# Reading a Binder Interface on a WD Repeat

## The target and its site

The target is a WD domain, G-beta repeat, from *Stratiformator vulcanicus*. Repeats of this family are built from short β-strands joined by loops. All structures and binding outcomes here are computed, not measured, so whether any design really binds is unknown.

Target sequence: MCFSPDGKRIVSGGGDWTLKVWDAESGQETLTLTGHTSSVYSVCFSPDGKRIVSGGYDRTLKVWNAQSE

The binder is an 80-residue minibinder that meets the target in three places. Its strand, L44 to K47, pairs with the target strand running from R59 to W64. The loop after it, V48 to S54, reaches R59, L61 and Y41. Its second helix, roughly R61 to N73, lies over target residues Y41 to D48 and R51 to S54.

Starting binder: SPRRRRRWRRIARRMRRRLRRILRRYGLIVPVELIEEEEGGGPLSFKVDEPSFSELNPDDRSSMLTDIAKAYNEIAAEEQ

The two are predicted to dock like this:
């Protein structure tokens, strides 16, 4: 799992092959990211917090939109 | 949107090159292929067609993803 740069959000790889984003203060899930076809082995936020990068055992690397602009 | 699609394609091409360089720094000499997905909010995805990721320790995998995230930020900012 990984905190966003401002500490307000957490991203994690779910056991169901998804990524989940959580509000760090409330603990509420705010976003589910689907697309991996196997387990996710690592996740992180970009330095500006606008993107998430993930690596999966499905042999893919993915860059996700972590927020609408 | 043709302009958004052109920007996306420029970002994708530059990321593919940067990914190859980043992976090489971690000892991974592997093909990197863009997975074609239409715009509409899906992730920018690359197939890294080699199982050598299992040979990286967790710290190196984490560092590699951080490098990738930094590279994406740089490229996206330049392609505004």
């Amino acid at each position: 799992m990984c905190f966003s740069p401002d500490g307000k959000r957490i991203v994690s790889g779910g056991g169901d092959w998804t990524l989940k984003v959580w509000d760090a203060e409330s603990g509420q899930e705010t976003l589910t990211l689907t697309g991996h076809t196997s387990s996710v082995y690592s996740v992180c936020f970009s330095p500006d917090g606008k993107r998430i990068v993930s690596g999966g055992y499905d042999r893919t690397l993915k860059v996700w939109n972590a927020q609408s602009e | 949107s043709p302009r958004r699609r052109r920007r996306w394609r420029r970002i994708a091409r530059r990321m593919r090159r940067r990914l190859r360089r980043i992976l090489r720094r971690y000892g991974l000499i592997v093909p990197v292929e863009l997975i074609e997905e239409e715009e509409g909010g899906g992730p920018l995805s690359f197939k890294v067609d080699e199982p050598s990721f299992s040979e990286l320790n967790p710290d190196d995998r984490s560092s590699m993803l951080t490098d990738i995230a930094k590279a994406y930020n740089e490229i996206a900012a330049e392609e505004q």

Each variant is compared with the parent, the best design so far. A variant predicted to bind better becomes the parent; otherwise its substitutions are dropped.

## The strand and the far end of the helix

The first variant is F46E/Y72D. In the parent, the binder's F46 pairs backbone to backbone with the target's L61, while Y72 hydrogen-bonds to R51 and lies against R51 and V63. With F46E/Y72D, the binder is predicted to hold the target far less firmly. The model gives no reliable placement for either new residue. A likely reason is that two aromatic side chains give way to smaller, charged ones.

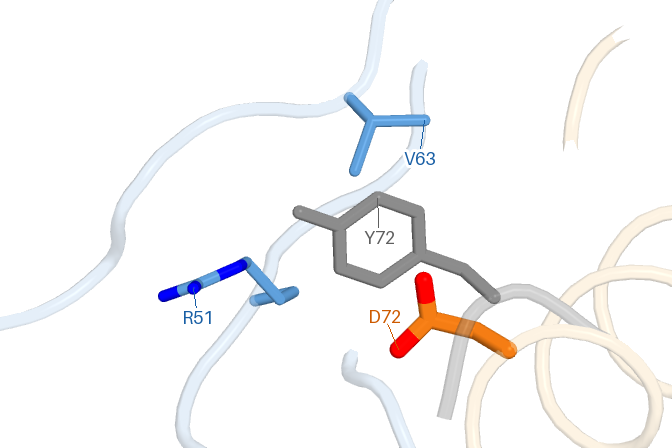
Y72D laid onto the parent's pose, with the old side chain in gray, the new one in orange and target residues R51 and V63 in blue. Only one of the repeated predictions is pictured each time, with dashes for its possible hydrogen bonds; only those that persist from model to model count as bonds in the text.

Next comes L44E/R61L/Y72M. L44 pairs through its backbone with V63, R61 lies against Y41, and Y72 is as before. Compared with the parent, this variant is predicted to reduce affinity for the target greatly. E44 keeps the backbone pairing, L61 covers Y41 and S42, and M72 still touches R51 and V63 but has no hydrogen bond. K47 also loses its bond to the backbone of D58. The lost polar contacts may matter, though the three substitutions can't be separated.

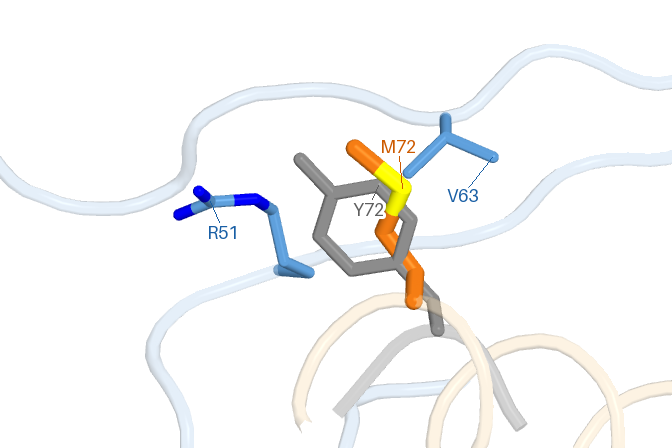
Y72M beside target residues R51 and V63.

In L44V/P51L/Y72F, the new position is P51, a loop residue resting on R59. Once these substitutions are introduced, the binder becomes a weaker one, by prediction. V44 still pairs with V63, but L51 finds no lasting partner. F72 keeps its place against R51 and V63 without the tyrosine's hydrogen bond, a loss that may contribute.

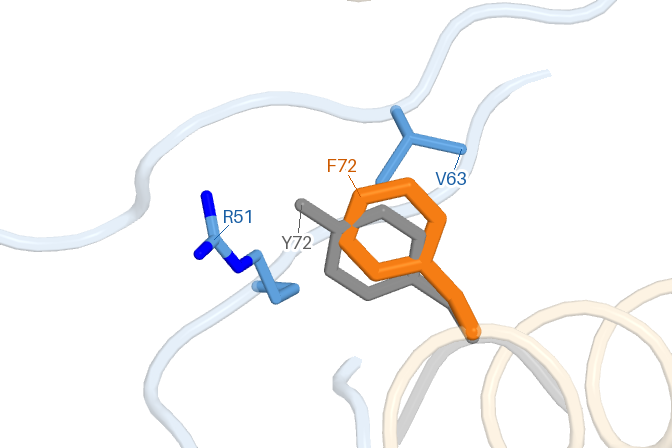
Y72F beside target residues R51 and V63.

## The middle of the helix

E50P/L65I/A69V turns to the helix's central face. L65 nestles among S42, V43, V53 and S54, A69 sits on S46, and E50 has no steady contact. If this variant goes ahead, the parent is expected to remain the better binder by a wide margin. I65 touches only V53, while V69 spreads over S46, P47 and V53. Isoleucine is as greasy as leucine, so shape, rather than polarity, may be the problem at 65.

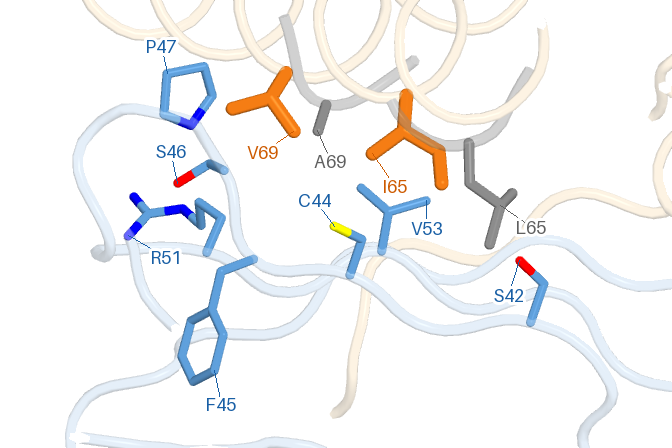
L65I and A69V near target residues S42, C44, F45, S46, P47, R51 and V53.

L65W/I68H tests the same face. L65 has the contacts just described, and I68 lies against V53. With this pair, the binder is predicted to hold the target much less firmly, and neither new side chain settles into a trustworthy position. One plausible cause is a large ring and a polar one replacing two compact, nonpolar side chains.

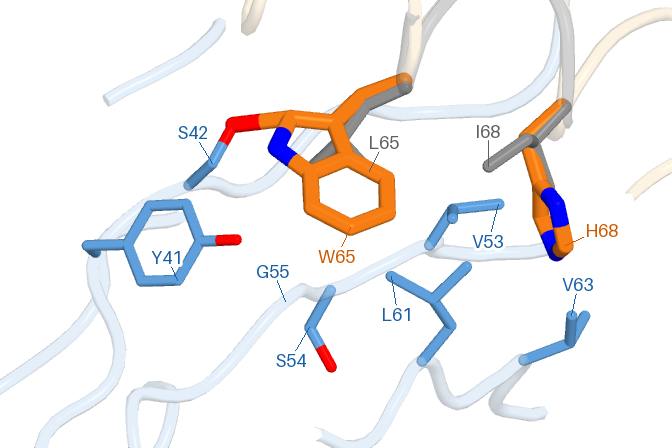
L65W and I68H near target residues Y41, S42, V53, S54, G55, L61 and V63.

## Loop, strand and helix edges

F53R/Y72W pairs a loop position with the helix end. F53 covers Y41 and L61; Y72 bonds to R51 and lies on R51 and V63. Compared with the parent, the variant is predicted to reduce affinity. R53 makes no steady contact, and W72 keeps its neighbors but not the hydrogen bond. Trading a nonpolar side chain for a charged one beside Y41 and L61 probably costs something.

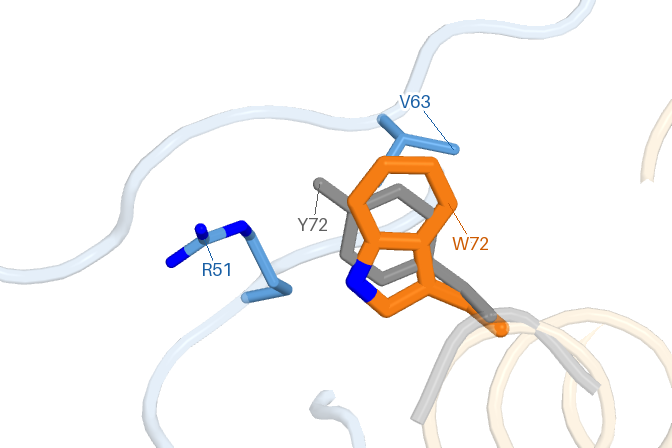
Y72W beside target residues R51 and V63.

S45F/R61S changes a strand residue that hydrogen-bonds to K62 and a helix residue that lies against Y41. Once both are introduced, the binder becomes a much weaker one in the model. F45 now covers K62 and W64, and S61 hydrogen-bonds to S42, but P43 loses its contact with K62. The bulky phenylalanine may be crowding its neighbor.

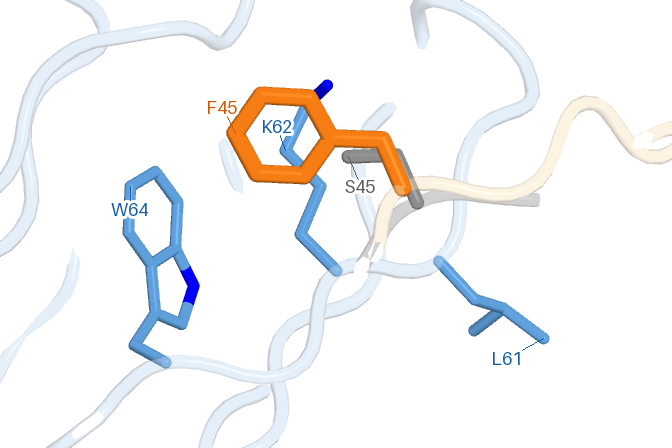
S45F beside target residues L61, K62 and W64.

I35F/E50D/I68M touches three places. I35 rests on T60, E50 has no steady contact, and I68 lies against V53. If this variant goes ahead, the parent is expected to be matched, not beaten, so it stays. F35 loses T60, D50 only grazes R59, and M68 reaches both V53 and L61. Elsewhere, K70 comes off P47 and N73 loses its bond to D48. Gains and losses may simply cancel.

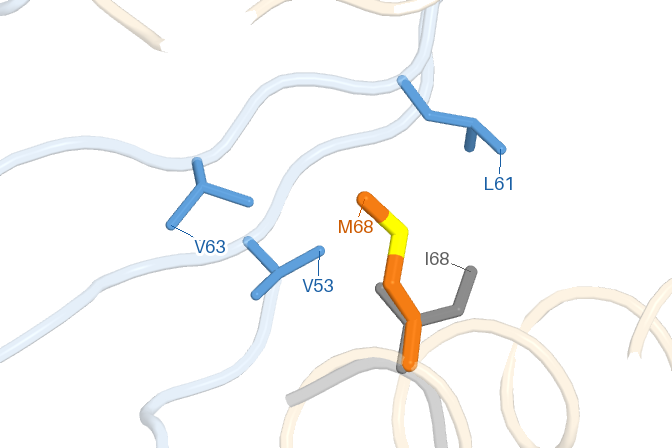
I68M near target residues V53, L61 and V63.

L44V/E50K/L65R returns to the strand, loop and helix. L44 pairs with V63, E50 is still without a steady partner, and L65 fills its place among S42, V43, V53 and S54. With these substitutions, the binder is predicted to hold the target far less firmly, and none of the three new residues has a dependable placement. The likeliest difficulty is a long, charged arginine where a nonpolar leucine sat.

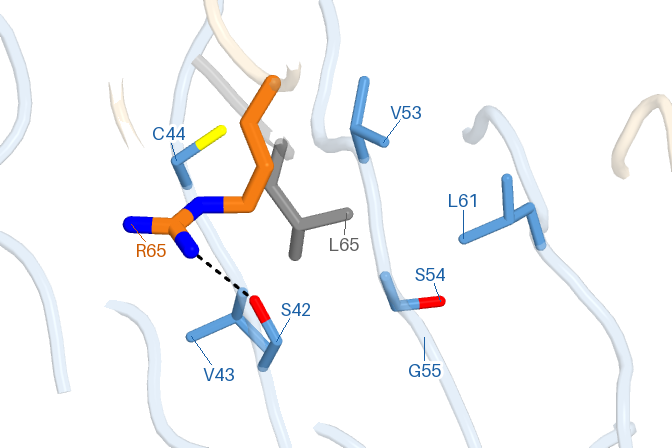
L65R near target residues S42, V43, C44, V53, S54, G55 and L61.

## The helix end and the loop at Y41

R61S/N73E alters both ends of the helix contact. R61 lies against Y41, and N73 hydrogen-bonds to S46 and D48. Compared with the parent, this variant is predicted to enhance affinity, so both substitutions are carried forward. S61 only grazes Y41 and S42. E73 covers P47 and D48, although its negative charge sits close to that of D48. F53 also gains a backbone hydrogen bond to Y41 and a contact with T60. The longer side chain's cover over P47 may help, but the pair isn't separated.

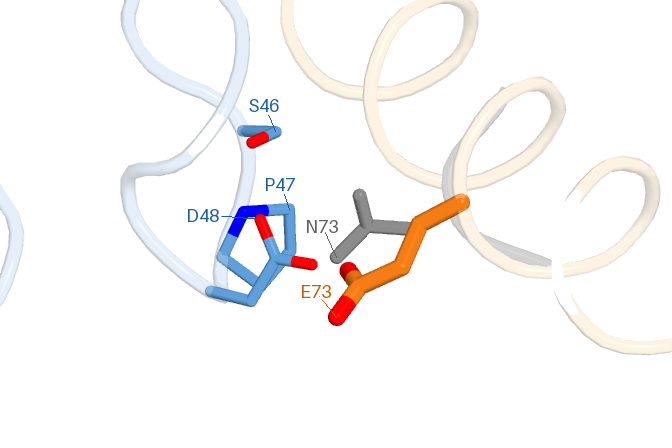
N73E beside target residues S46, P47 and D48.

K47R/F53V/S61R starts from that new parent. K47 hydrogen-bonds to the backbone of D58 and lies on R59; F53 touches Y41, R59, T60 and L61; S61 has its faint contacts. Once the three are introduced, the binder becomes a tighter one, by prediction, and they become part of the parent. R61 is back against Y41, V53 keeps only Y41, and R47 is loosely placed near D58, R59 and T60. Contacts are fewer overall, so they don't explain the gain.

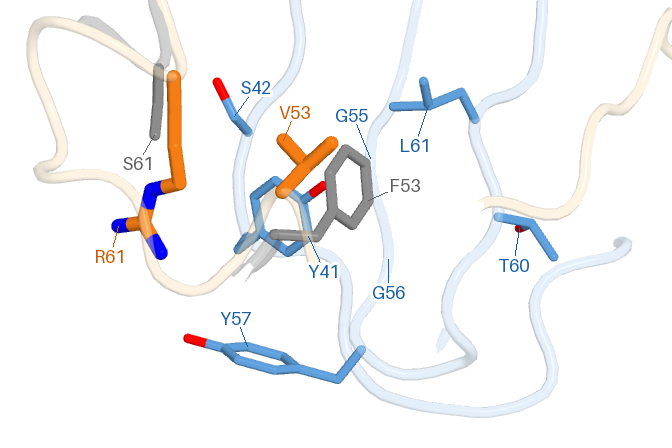
F53V and S61R near target residues Y41, S42, G55, G56, Y57, T60 and L61.

F46M/L65Y revisits two familiar positions. F46 pairs through its backbone with L61, and L65 sits among S42, V43, V53 and S54. If this variant goes ahead, the parent is expected to remain by far the better binder. M46 keeps the pairing, and Y65 even gains a hydrogen bond to Y41 and spreads as far as G55 and L61. More contact does not mean better binding here; the larger ring may fit poorly.

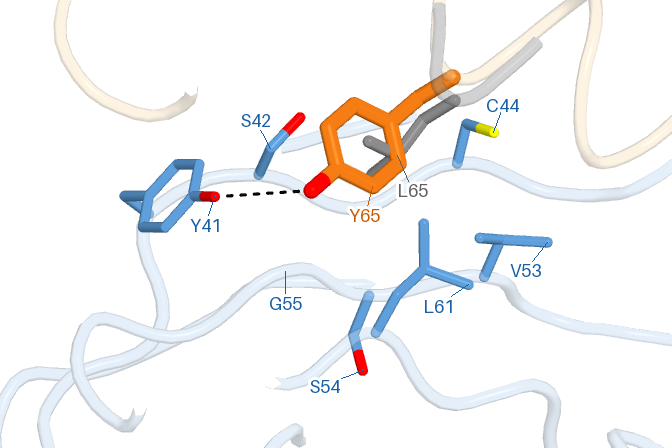
L65Y near target residues Y41, S42, C44, V53, S54, G55 and L61.

E50D/E73M tests two acidic residues. E50 now forms a salt bridge with R59. E73 lies on P47 and D48 and hydrogen-bonds to the backbone of D48. With both changed, the binder is predicted to hold the target just as firmly, and the parent stays. D50 only brushes R59, while M73 still covers P47 and D48. Removing the like charge near D48 may offset the lost polar contacts.

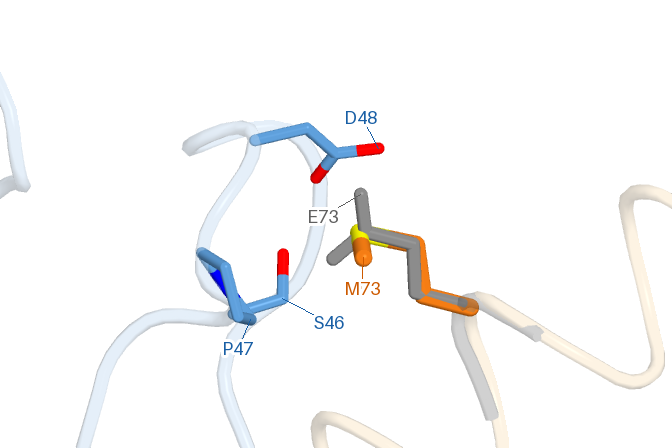
E73M beside target residues S46, P47 and D48.

## Loop shape and helix packing

S54P/N57S/A69G combines two loop positions with the helix. S54 lies against Y41 and Y57, N57 touches nothing steadily, and A69 sits on S46. Compared with the parent, this variant is predicted to enhance affinity, and all three substitutions are kept. P54 holds both tyrosines, S57 remains without a partner, and G69 lightly meets S46, P47 and V53. L65 also reaches C44, and E73 hydrogen-bonds to S46. Glycine's small size may ease the helix's fit, though the other two changes could share the credit.

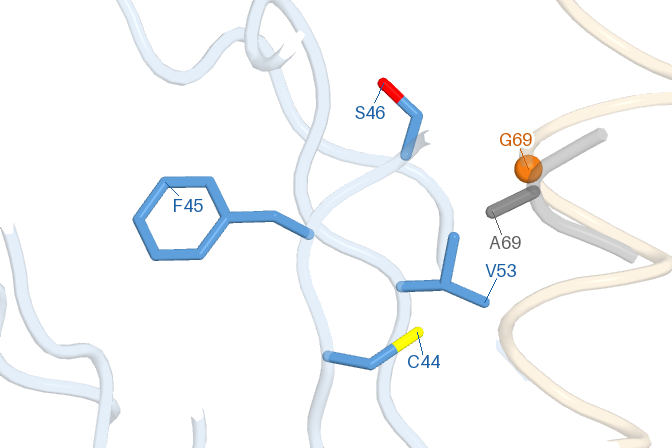
A69G near target residues C44, F45, S46 and V53.

E37D/P54I/Y72W follows. E37 has no steady contact, P54 touches Y41 and Y57, and Y72 now lies on R51 and V63 without a hydrogen bond. Once these are introduced, the binder becomes a weaker one in the model. I54 and W72 keep the same partners as their predecessors, and D37 still has none. L65 loses C44, but that alone hardly accounts for the result.

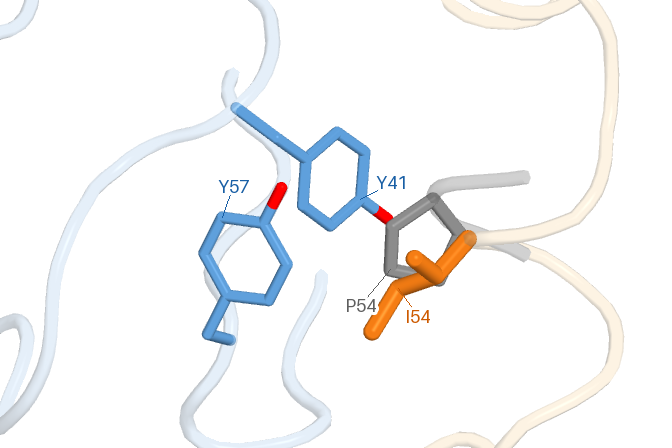
P54I beside target residues Y41 and Y57.

R47H/L65K puts a new residue at each of two tested sites. R47 brushes R59 and T60; L65 touches S42, V43, C44, V53 and S54. If this variant goes ahead, the parent is expected to remain much the better binder. H47 gains a hydrogen bond to the backbone of R59, while K65 keeps most of leucine's neighbors but not V43. A positive charge in this largely nonpolar setting is a likely cost.

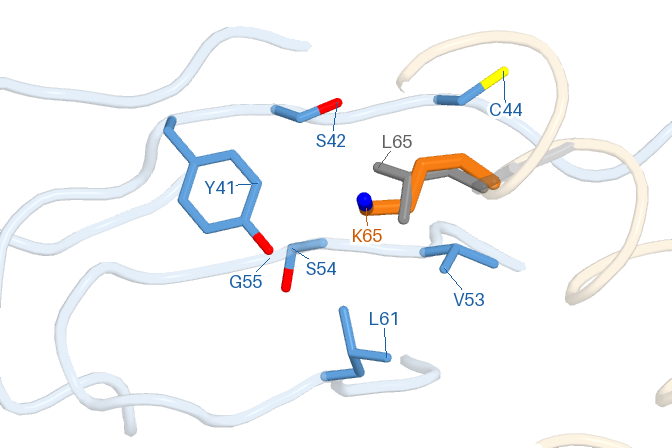
L65K near target residues Y41, S42, C44, V53, S54, G55 and L61.

The last variant is I35L/G69H/Y72W. I35 rests on T60, G69 lightly meets S46, P47 and V53, and Y72 lies on R51 and V63. With these substitutions, the binder is predicted to hold the target far less firmly. H69 gains hydrogen bonds to the backbone of C44, S46 and V53, yet L65 loses S54, K70 loses P47 and E73 loses its bond to S46. The bulk of histidine may be pushing the helix away.

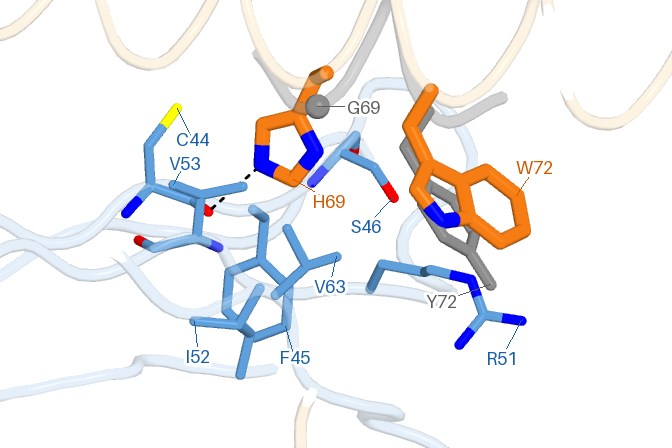
G69H and Y72W near target residues C44, F45, S46, R51, I52, V53 and V63.

## The best design

The overall best is the parent that gained S54P/N57S/A69G. It differs from the start by K47R, F53V, S54P, N57S, A69G and N73E, and is predicted to bind far better.

Final binder: SPRRRRRWRRIARRMRRRLRRILRRYGLIVPVELIEEEEGGGPLSFRVDEPSVPELSPDDRSSMLTDIGKAYEEIAAEEQ

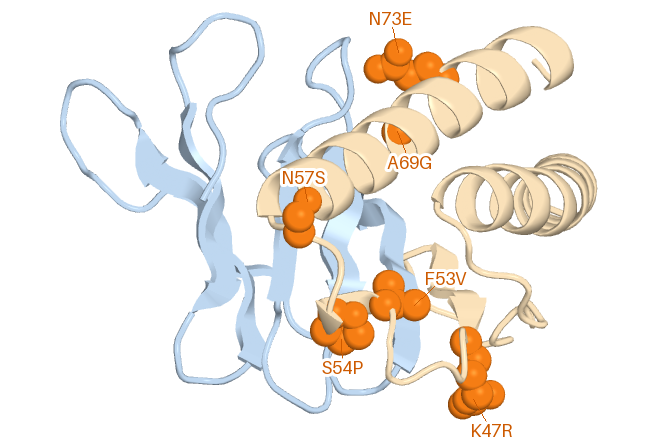
The whole final complex, target in pale blue and binder in pale orange, with the side chains that differ from the start as orange spheres.

## What this target wants from a binder

The predictions favor a nonpolar, leucine-shaped side chain at 65, set among S42, V43, C44, V53 and S54. Isoleucine, tryptophan, arginine, tyrosine and lysine all appear in much weaker variants, though always with other changes. Nearby, 69 seems to want something very small: glycine arrives with a gain, valine and histidine with large losses.

At 72, keep tyrosine against R51 and V63; every variant that replaces it is predicted to be weaker, again never in isolation. At 73, a side chain that covers P47 and D48 suits the site, and a negative charge doesn't look essential.

Along the strand, backbone pairing with V63 and L61 survives changes of side chain, but pairing alone doesn't secure binding. Serine at 45, bonded to K62, is the safer choice over a bulky ring. In the loop, valine at 53 and proline at 54 keep contact with Y41, whereas arginine at 53 loses it.

Above all, avoid charge or extra bulk at the helix's center, and don't judge a design by its number of contacts.